# Minibinder design against an Apea-like HEPN domain protein

The target is an Apea-like HEPN domain-containing protein from Enterobacterales.

Target sequence: MARVHAIKRSGLHIDIDYVVHKKIALDRAVILRYSTKNPDYHADFVGLSEPEIEREKDLILKENDTTHCLLLLTAIEAIFRLDADQKYCNKKRDPLSRKIKEIYDKTKGEKIKLDDDLINTRMNEDDARLKKDYNDLKTCFKFRHWLAHGRYWHPKRIKNFYFDSILIVIDSILNSTKYNFEV

Starting binder: MSYKKYLKKQIAKMAEKVYRRLKAKGLPVTIEGIKKVFKELGFPIDSDRTYQYILDFLKLEKLE

Backbone model:
């Protein structure tokens, strides 16, 4: 196993199942706090109307959705990067793995770009029916960039991506890909 | 596997919303009708797998 740039796995990367479970748990906690089942409901919301209480709940749930989009896309990035490393290290011969090898050899395994190198390569070698899904995923990572930098500009061609929509995109790729992810 | 269980529930909720809009607009329960409603509702998804899953769900739950 002699490789110049093999990824040394930290054991700390998050996976999709973890992100989903965490989002569900936090959403439920928010919903409980903003319901009359909360024993402190009246004290917590004194002076607020029911529409105002509902608006605060919706804003918090929206921000929880946003933060979990960041986590989800980070988990997805790790899936792509760990897979590419495994395919390169194991010298796989399939068309995707050969294209990954070309990229790694050209860059010496450094500065591998998620969008241009990994997503685009998979999109071009995978089932043509997944091209829409891969392009949507690339847009999701532009959305992540916008989220991670404080949402200070108006991104062009913004789609209304949210947690479930990103999950649909990656689930479609994971279940229909010709090239399994070796993570 | 647990994310898939969650996702199936979320897609079922989308399917119910799509169905109500199809009925309200007099559109047929077809891939093209579902796509049209997705655009109207502002869903960012353009996935044949998702459209087919919703179609299959609706045929089992609403049309049988």
């Amino acid at each position: 196993m002699a490789r110049v740039h093999a990824i040394k796995r930290s054991g700390l990367h998050i996976d999709i199942d973890y992100v989903v479970h965490k989002k569900i748990a936090l959403d439920r906690a928010v919903i409980l706090r903003y319901s009359t089942k909360n024993p402190d409901y009246h004290a917590d919301f004194v002076g607020l109307s029911e529409p105002e209480i509902e608006r605060e709940k919706d804003l918090i749930l929206k921000e929880n959705d946003t933060t979990h989009c960041l986590l989800l896309l980070t988990a997805i990035e790790a899936i792509f990067r760990l897979d590419a490393d495994q395919k390169y290290c194991n010298k796989k011969r399939d068309p995707l793995s050969r294209k990954i090898k070309e990229i790694y050899d050209k860059t010496k395994g450094e500065k591998i770009k998620l969008d241009d190198d990994l997503i685009n390569t998979r999109m071009n070698e995978d089932d043509a029916r997944l091209k829409k899904d891969y392009n949507d995923l690339k847009t999701c990572f532009k959305f992540r960039h916008w989220l991670a930098h404080g949402r200070y500009w108006h991104p062009k061609r913004i789609k209304n991506f949210y947690f479930d929509s990103i999950l649909i995109v990656i689930d479609s790729i994971l279940n229909s890909t010709k090239y399994n992810f070796e993570v | 596997m647990s994310y898939k269980k969650y996702l199936k529930k979320q897609i079922a909720k989308m399917a119910e919303k799509v169905y109500r809009r199809l009925k309200a607009k007099g559109l047929p329960v077809t891939i093209e009708g579902i796509k049209k409603v997705f655009k109207e509702l502002g869903f960012p998804i353009d996935s044949d797998r998702t459209y087919q899953y919703i179609l299959d769900f609706l045929k089992l739950e609403k049309l049988e």

All structures and binding effects described here come from computation, not measurement.

## Helix 1 and its neighbours

Round 1 combines L7→S and D46→E, and the binder's predicted hold is far weaker than that of the starting design, the first reference. L7 normally rests against the target's L167, I168 and D171, while loop residue D46 forms a salt bridge with target K132. The variant has no reliable pose. Serine plausibly leaves the hydrophobic patch uncovered, but the two effects cannot be separated.

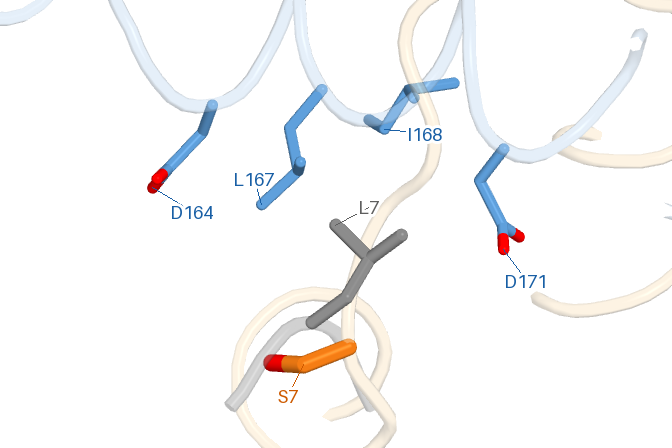
L7→S laid onto the earlier pose near target L167, I168 and D171, with the old side chain gray, the new one orange and target residues blue. The close-ups each come from a single predicted structure, whose polar contacts are dashed; the text follows the consensus of the predictions, so the two can differ.

Round 2's variant, S2→T with L7→I, is predicted to engage the target about as strongly as the reference. Isoleucine keeps leucine's partners, suggesting that a similarly sized hydrocarbon suffices. T2 gives up serine's hydrogen bond to target H21 at no evident cost. Neither mutation is kept.

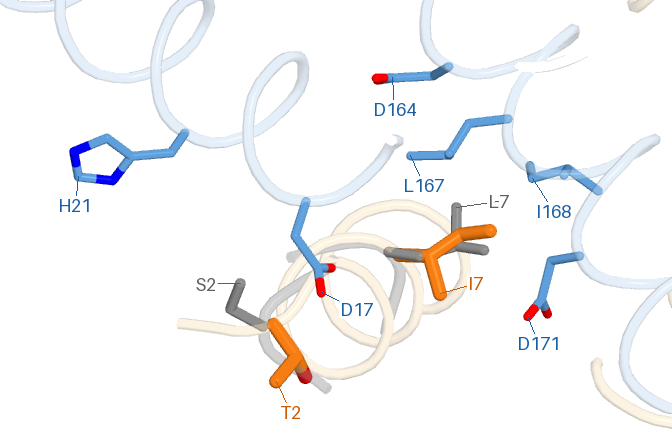
L7→I and S2→T with target D17, H21, L167, I168 and D171.

Round 3 brings Y6→M, L7→W and Q10→H, and the modelled hold is much looser than the reference's. Binder Y6 had lain across the target's V20, I24, F163 and L167, and both it and Q10 had hydrogen-bonded to target D164. In a shifted pose, M6 reaches only target H21 and I24, and H10 moves to I24. W7 bonds to D164 instead, which apparently does not compensate.

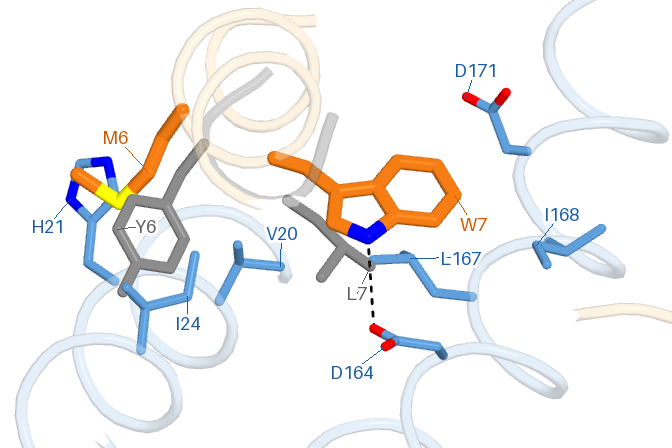
Y6→M and L7→W, with the old binder laid onto the new pose, near target H21, I24, D164 and L167.

In round 4, with Q10→N and F43→I, the predicted hold is far weaker. The shorter N10 still hydrogen-bonds to target D164 but no longer lies against it. I43 loses phenylalanine's faint contact with target Y162, and binder P44 leaves target K159 and S165. These modest changes do not fully explain so large a drop.

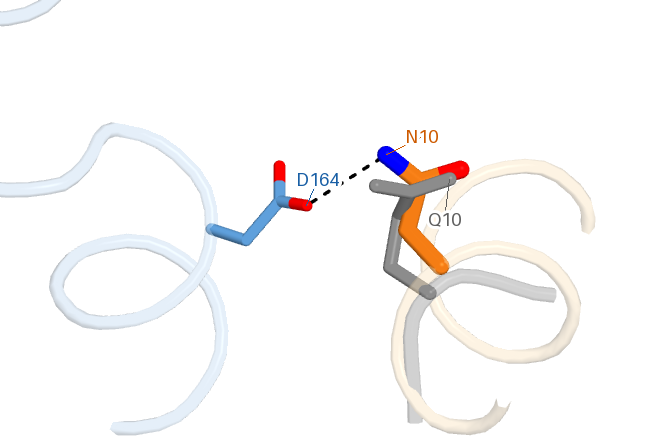
Q10→N beside target D164.

Round 5's I11→V variant is expected to bind about as well as the reference. Valine sits against target I168, which isoleucine only grazed, but the closer contact brings no clear benefit. The starting design remains the reference.

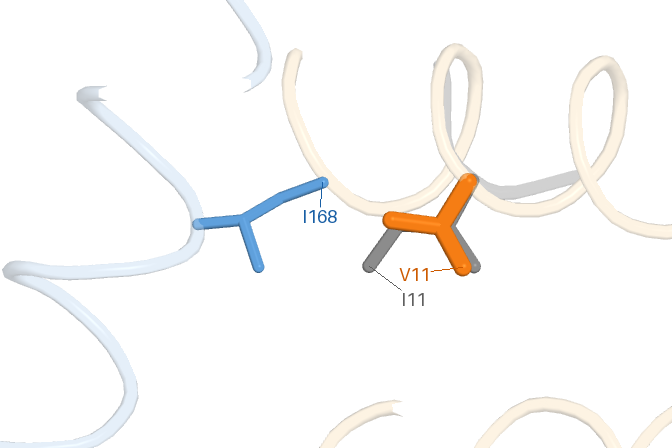
I11→V beside target I168.

Round 6 introduces K4→E, D46→S and S47→A, and the computed hold is looser. Binder position 4 trades a hydrogen bond to target N175 for a negative charge near target D17 and D171. S46 loses the salt bridge to target K132, and A47 makes no lasting contact. Both charge repulsion and the lost pairing could contribute.

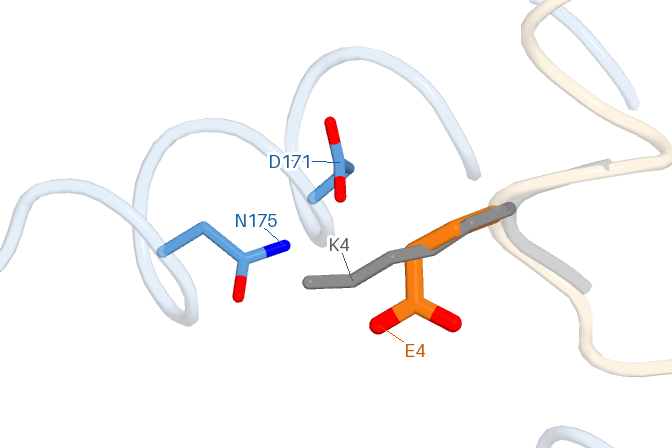
K4→E near target D171 and N175.

## The loop before helix 3 and the flanking helices

In round 7, I45→L makes the predicted hold stronger. Isoleucine had lain against target S165 and I168, whereas leucine only brushes N160. The pose shifts, bringing binder D46 into a hydrogen bond with target Y162 and binder D48 against target K132. The gain therefore seems to come from reseating the loop more than from leucine's own contacts. This variant becomes the reference.

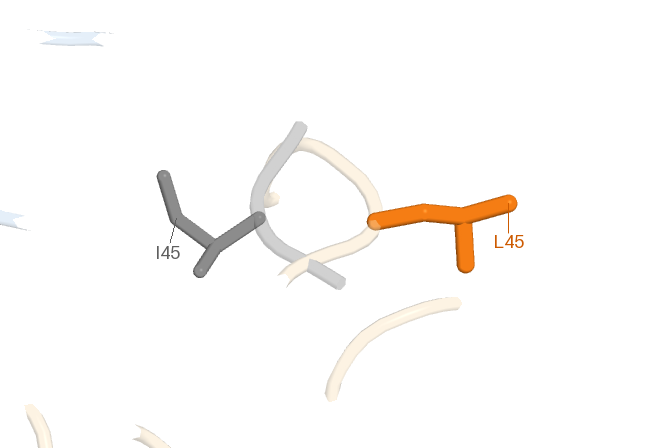
I45→L, with the old binder laid onto the new pose and no target residue close enough to be drawn.

Round 8's variant, Y6→Q, D46→L and D48→N, is predicted to engage the target far less strongly than this reference. It removes the binder's helix 1 tyrosine along with both aspartates that had just found new partners, target Y162 and K132. No dependable pose emerges, so the cause cannot be narrowed down.

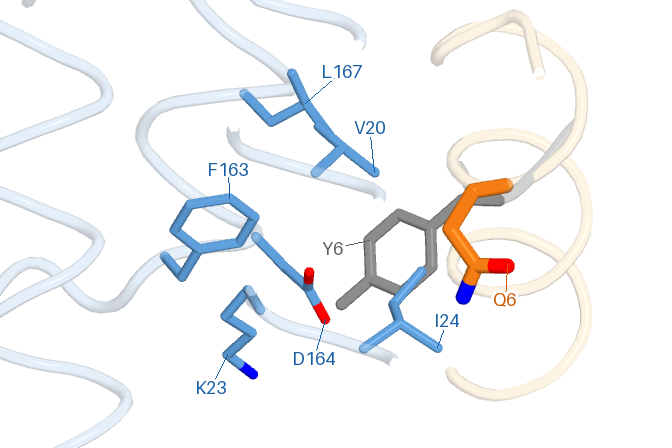
Y6→Q with target V20, I24, F163, D164 and L167.

Round 9 tries Y6→Q with P44→R and L45→F, and the modelled hold is looser. Q6 still reaches target V20 and I24 but loses F163, D164 and L167, probably because it lacks the broad ring. R44 keeps proline's contact with target Y162. F45 settles against target F161, Y162 and S165, while binder D46 and D48 lose their partners.

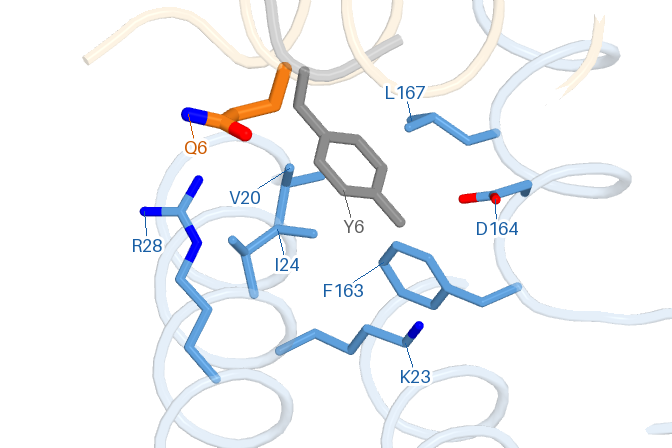
Y6→Q near target V20, I24, D164 and L167.

In round 10, with S2→V, S47→M and R49→Y, the predicted hold is much weaker. Binder R49, in helix 3, had formed a salt bridge with target D133 and a hydrogen bond with S172. Tyrosine bonds to target D136 instead and cannot supply the positive charge, a possible cause of the loss. V2 gains contact with target D17 and V20, while M47 finds no steady partner.

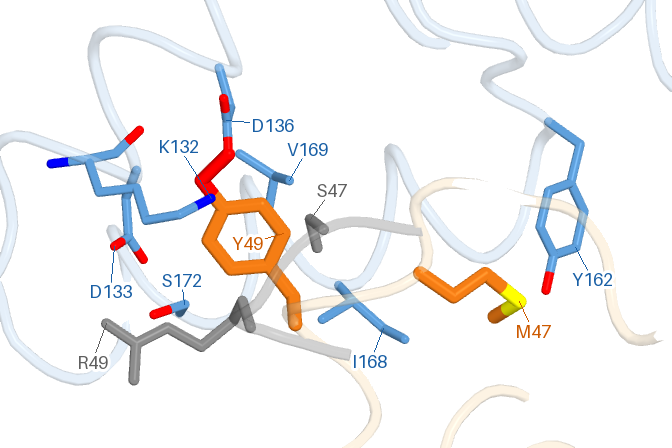
R49→Y and S47→M near target D133, D136, V169 and S172.

Round 11's variant, K4→A with T50→R, is expected to bind far less strongly than the reference. Alanine forfeits lysine's salt bridge to target D171 and hydrogen bond to N175. R50 touches target I168 as threonine did, but its long, charged side chain may suit that hydrophobic neighbour poorly. Binder D46 and D48 again lose their contacts.

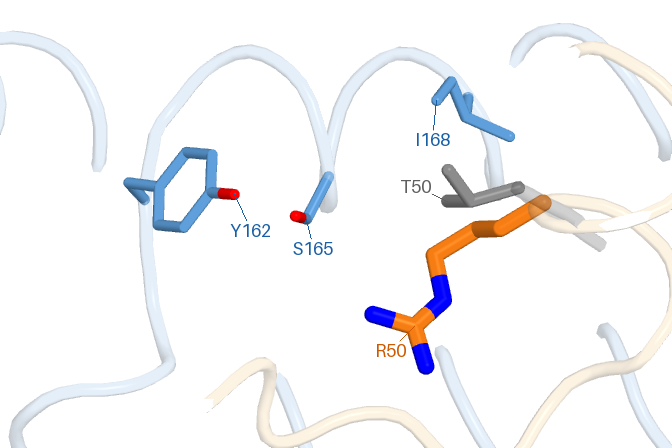
T50→R near target Y162, S165 and I168.

Round 12 combines I11→V, M14→F and S47→L, and the computed hold is firmer. Where serine only skimmed target D136 and V169, L47 nestles among D136, C140, F161, S165, I166 and V169. Filling this largely hydrophobic pocket is the likeliest explanation, though it is not tested alone. F14 meets target D164, V11 only grazes target I168, and binder T50 gains a hydrogen bond to target S165. All three mutations enter the reference.

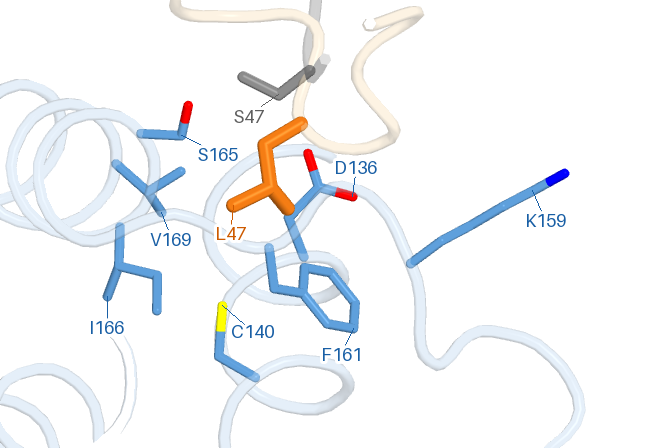
S47→L among target D136, C140, F161, S165, I166 and V169.

In round 13, L45→N and E64→S make the predicted hold stronger. N45 keeps leucine's contact with target Y162, and its amide adds a hydrogen bond to S165. Nearby, binder F43 meets Y162, and the backbone of binder D46 bonds to that of target N160. Position 64 has no steady contact before or after, so N45 is the more plausible contributor. Both are carried forward.

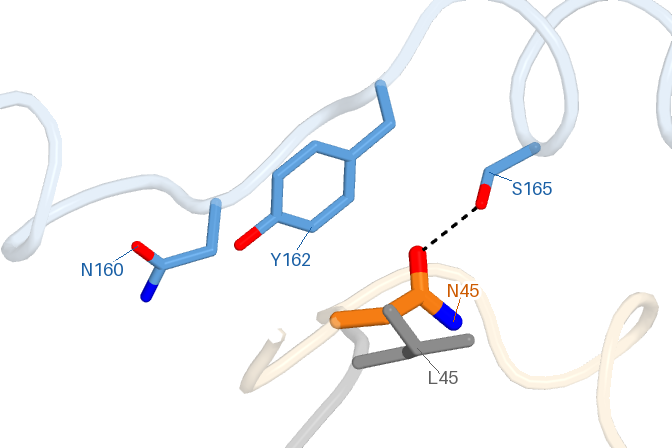
L45→N with target N160, Y162 and S165.

## Aromatic positions and the loop backbone

Round 14's variant, Y6→R with F43→K, is predicted to engage the target far less strongly than the reference. R6 forms a salt bridge with target D17 but abandons I24, D164 and L167. The pose shifts, and binder Y3 loses target V20 and L167. K43 still touches target Y162, so the disturbance seems centred on helix 1.

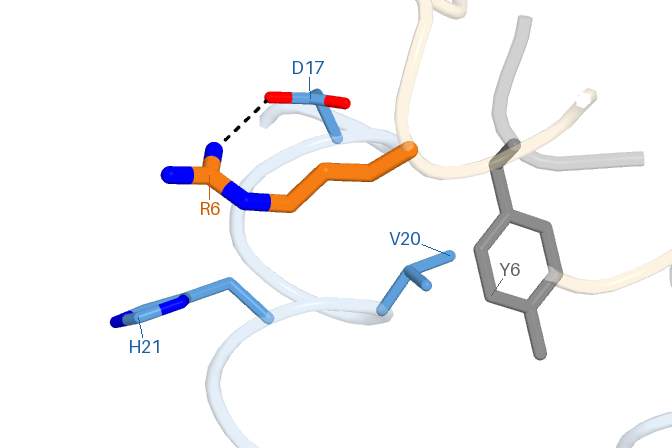
Y6→R, with the old binder laid onto the new pose, near target D17, V20 and H21.

Round 15 pairs P44→F with D48→M, and the modelled hold is neither clearly firmer nor looser. F44 preserves the hydrogen bond to target N160, which involves the backbone and so need not depend on proline. M48 only brushes target K132 and D136, and binder D46 loses its bonds to N160 without an evident net penalty. The reference stays.

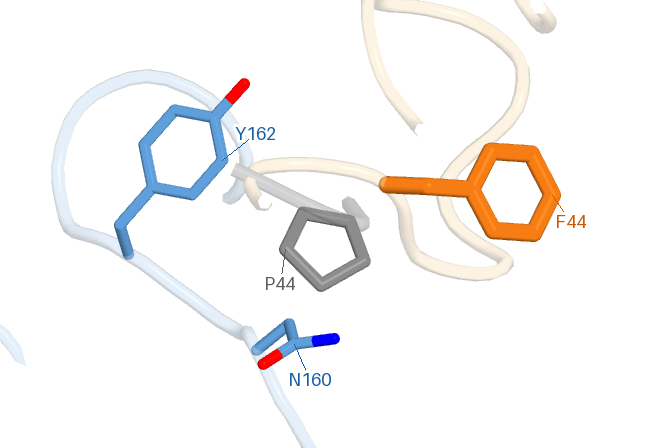
P44→F near target N160 and Y162.

In round 16, F43→Y leaves the predicted hold essentially unchanged. Either ring lies against target Y162, and the added hydroxyl finds no hydrogen-bond partner on the target. Phenylalanine is retained.

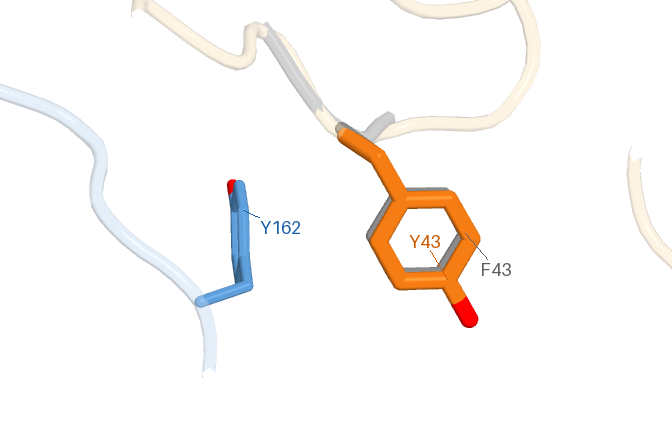
F43→Y beside target Y162.

Round 17's variant, Y6→G with P44→N, is expected to bind far less strongly than the reference. Glycine leaves only faint contact with target V20 and I24 and may also destabilize helix 1. Binder Q10 loses its hydrogen bond to target D164, while N44 and D46 both draw away from target N160.

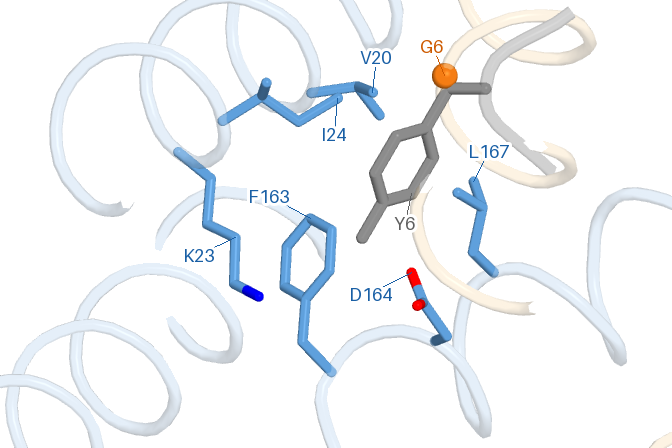
Y6→G near target V20, I24, D164 and L167.

Round 18 brings F43→W, D46→P and L47→F, and the computed hold is about level with the reference's. W43 leaves target Y162, while binder P44 and P46 take up contact with it as the loop's bonds to target N160 disappear. F47 stays in the pocket against target D136, C140, S165 and V169, which may explain why the rearrangement is tolerated. None of these mutations is kept.

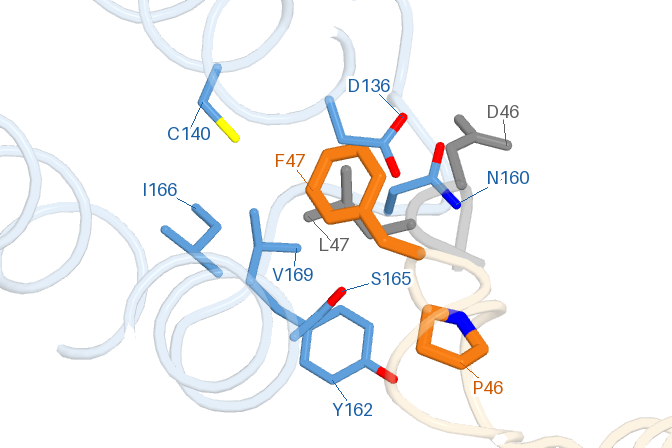
L47→F and D46→P with target D136, C140, N160, Y162, S165 and V169.

## The interface as a whole

The best design is the round 13 variant, carrying I11→V, M14→F, I45→N (by way of leucine), S47→L and E64→S. It is predicted to bind far better than the starting design, with a confidently modelled interface.

Final binder: MSYKKYLKKQVAKFAEKVYRRLKAKGLPVTIEGIKKVFKELGFPNDLDRTYQYILDFLKLEKLS

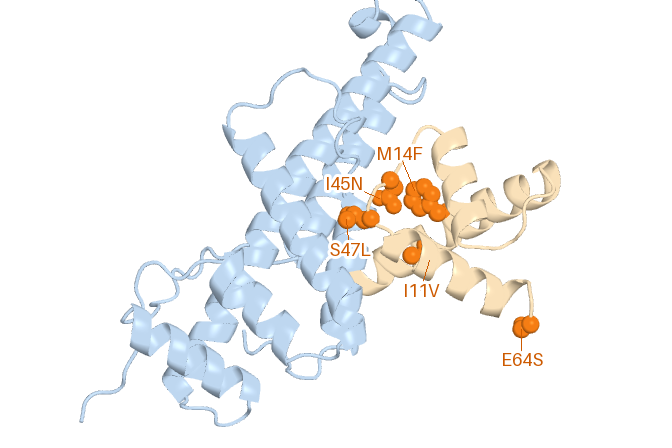
The final complex, with the target pale blue, the binder pale orange and side chains that differ from the start as orange spheres.

On helix 1, the predictions favor binder Y3, Y6 and a leucine or isoleucine at position 7, covering the target's V20, I24, L167 and I168. Polar groups secure the edges: Y6 and Q10 bond to target D164, Y3 to D171, and K4 to D171 and N175. Y3 is never varied, so its role is inferred from contacts alone.

In the loop, they favor leucine at binder position 47, with phenylalanine apparently tolerated, to fill the pocket around target C140 and V169. Asparagine suits position 45 beside target S165, and either phenylalanine or tyrosine suits position 43. Positions 44, 46 and 48 accept some substitutions once that pocket is filled. On helix 3, the favored arrangement has binder R49 paired with target D133, a compact T50 by target S165 and I168, and the unvaried Y53 against target I168 and S172.

The predictions argue against replacing binder Y6 or Q10, putting serine or tryptophan at position 7, removing the positive charge at 4 or 49, and placing arginine at 50. Each of these warnings rests on variants with several mutations. The most consistent concerns Y6, since every variant lacking it has weaker predicted binding.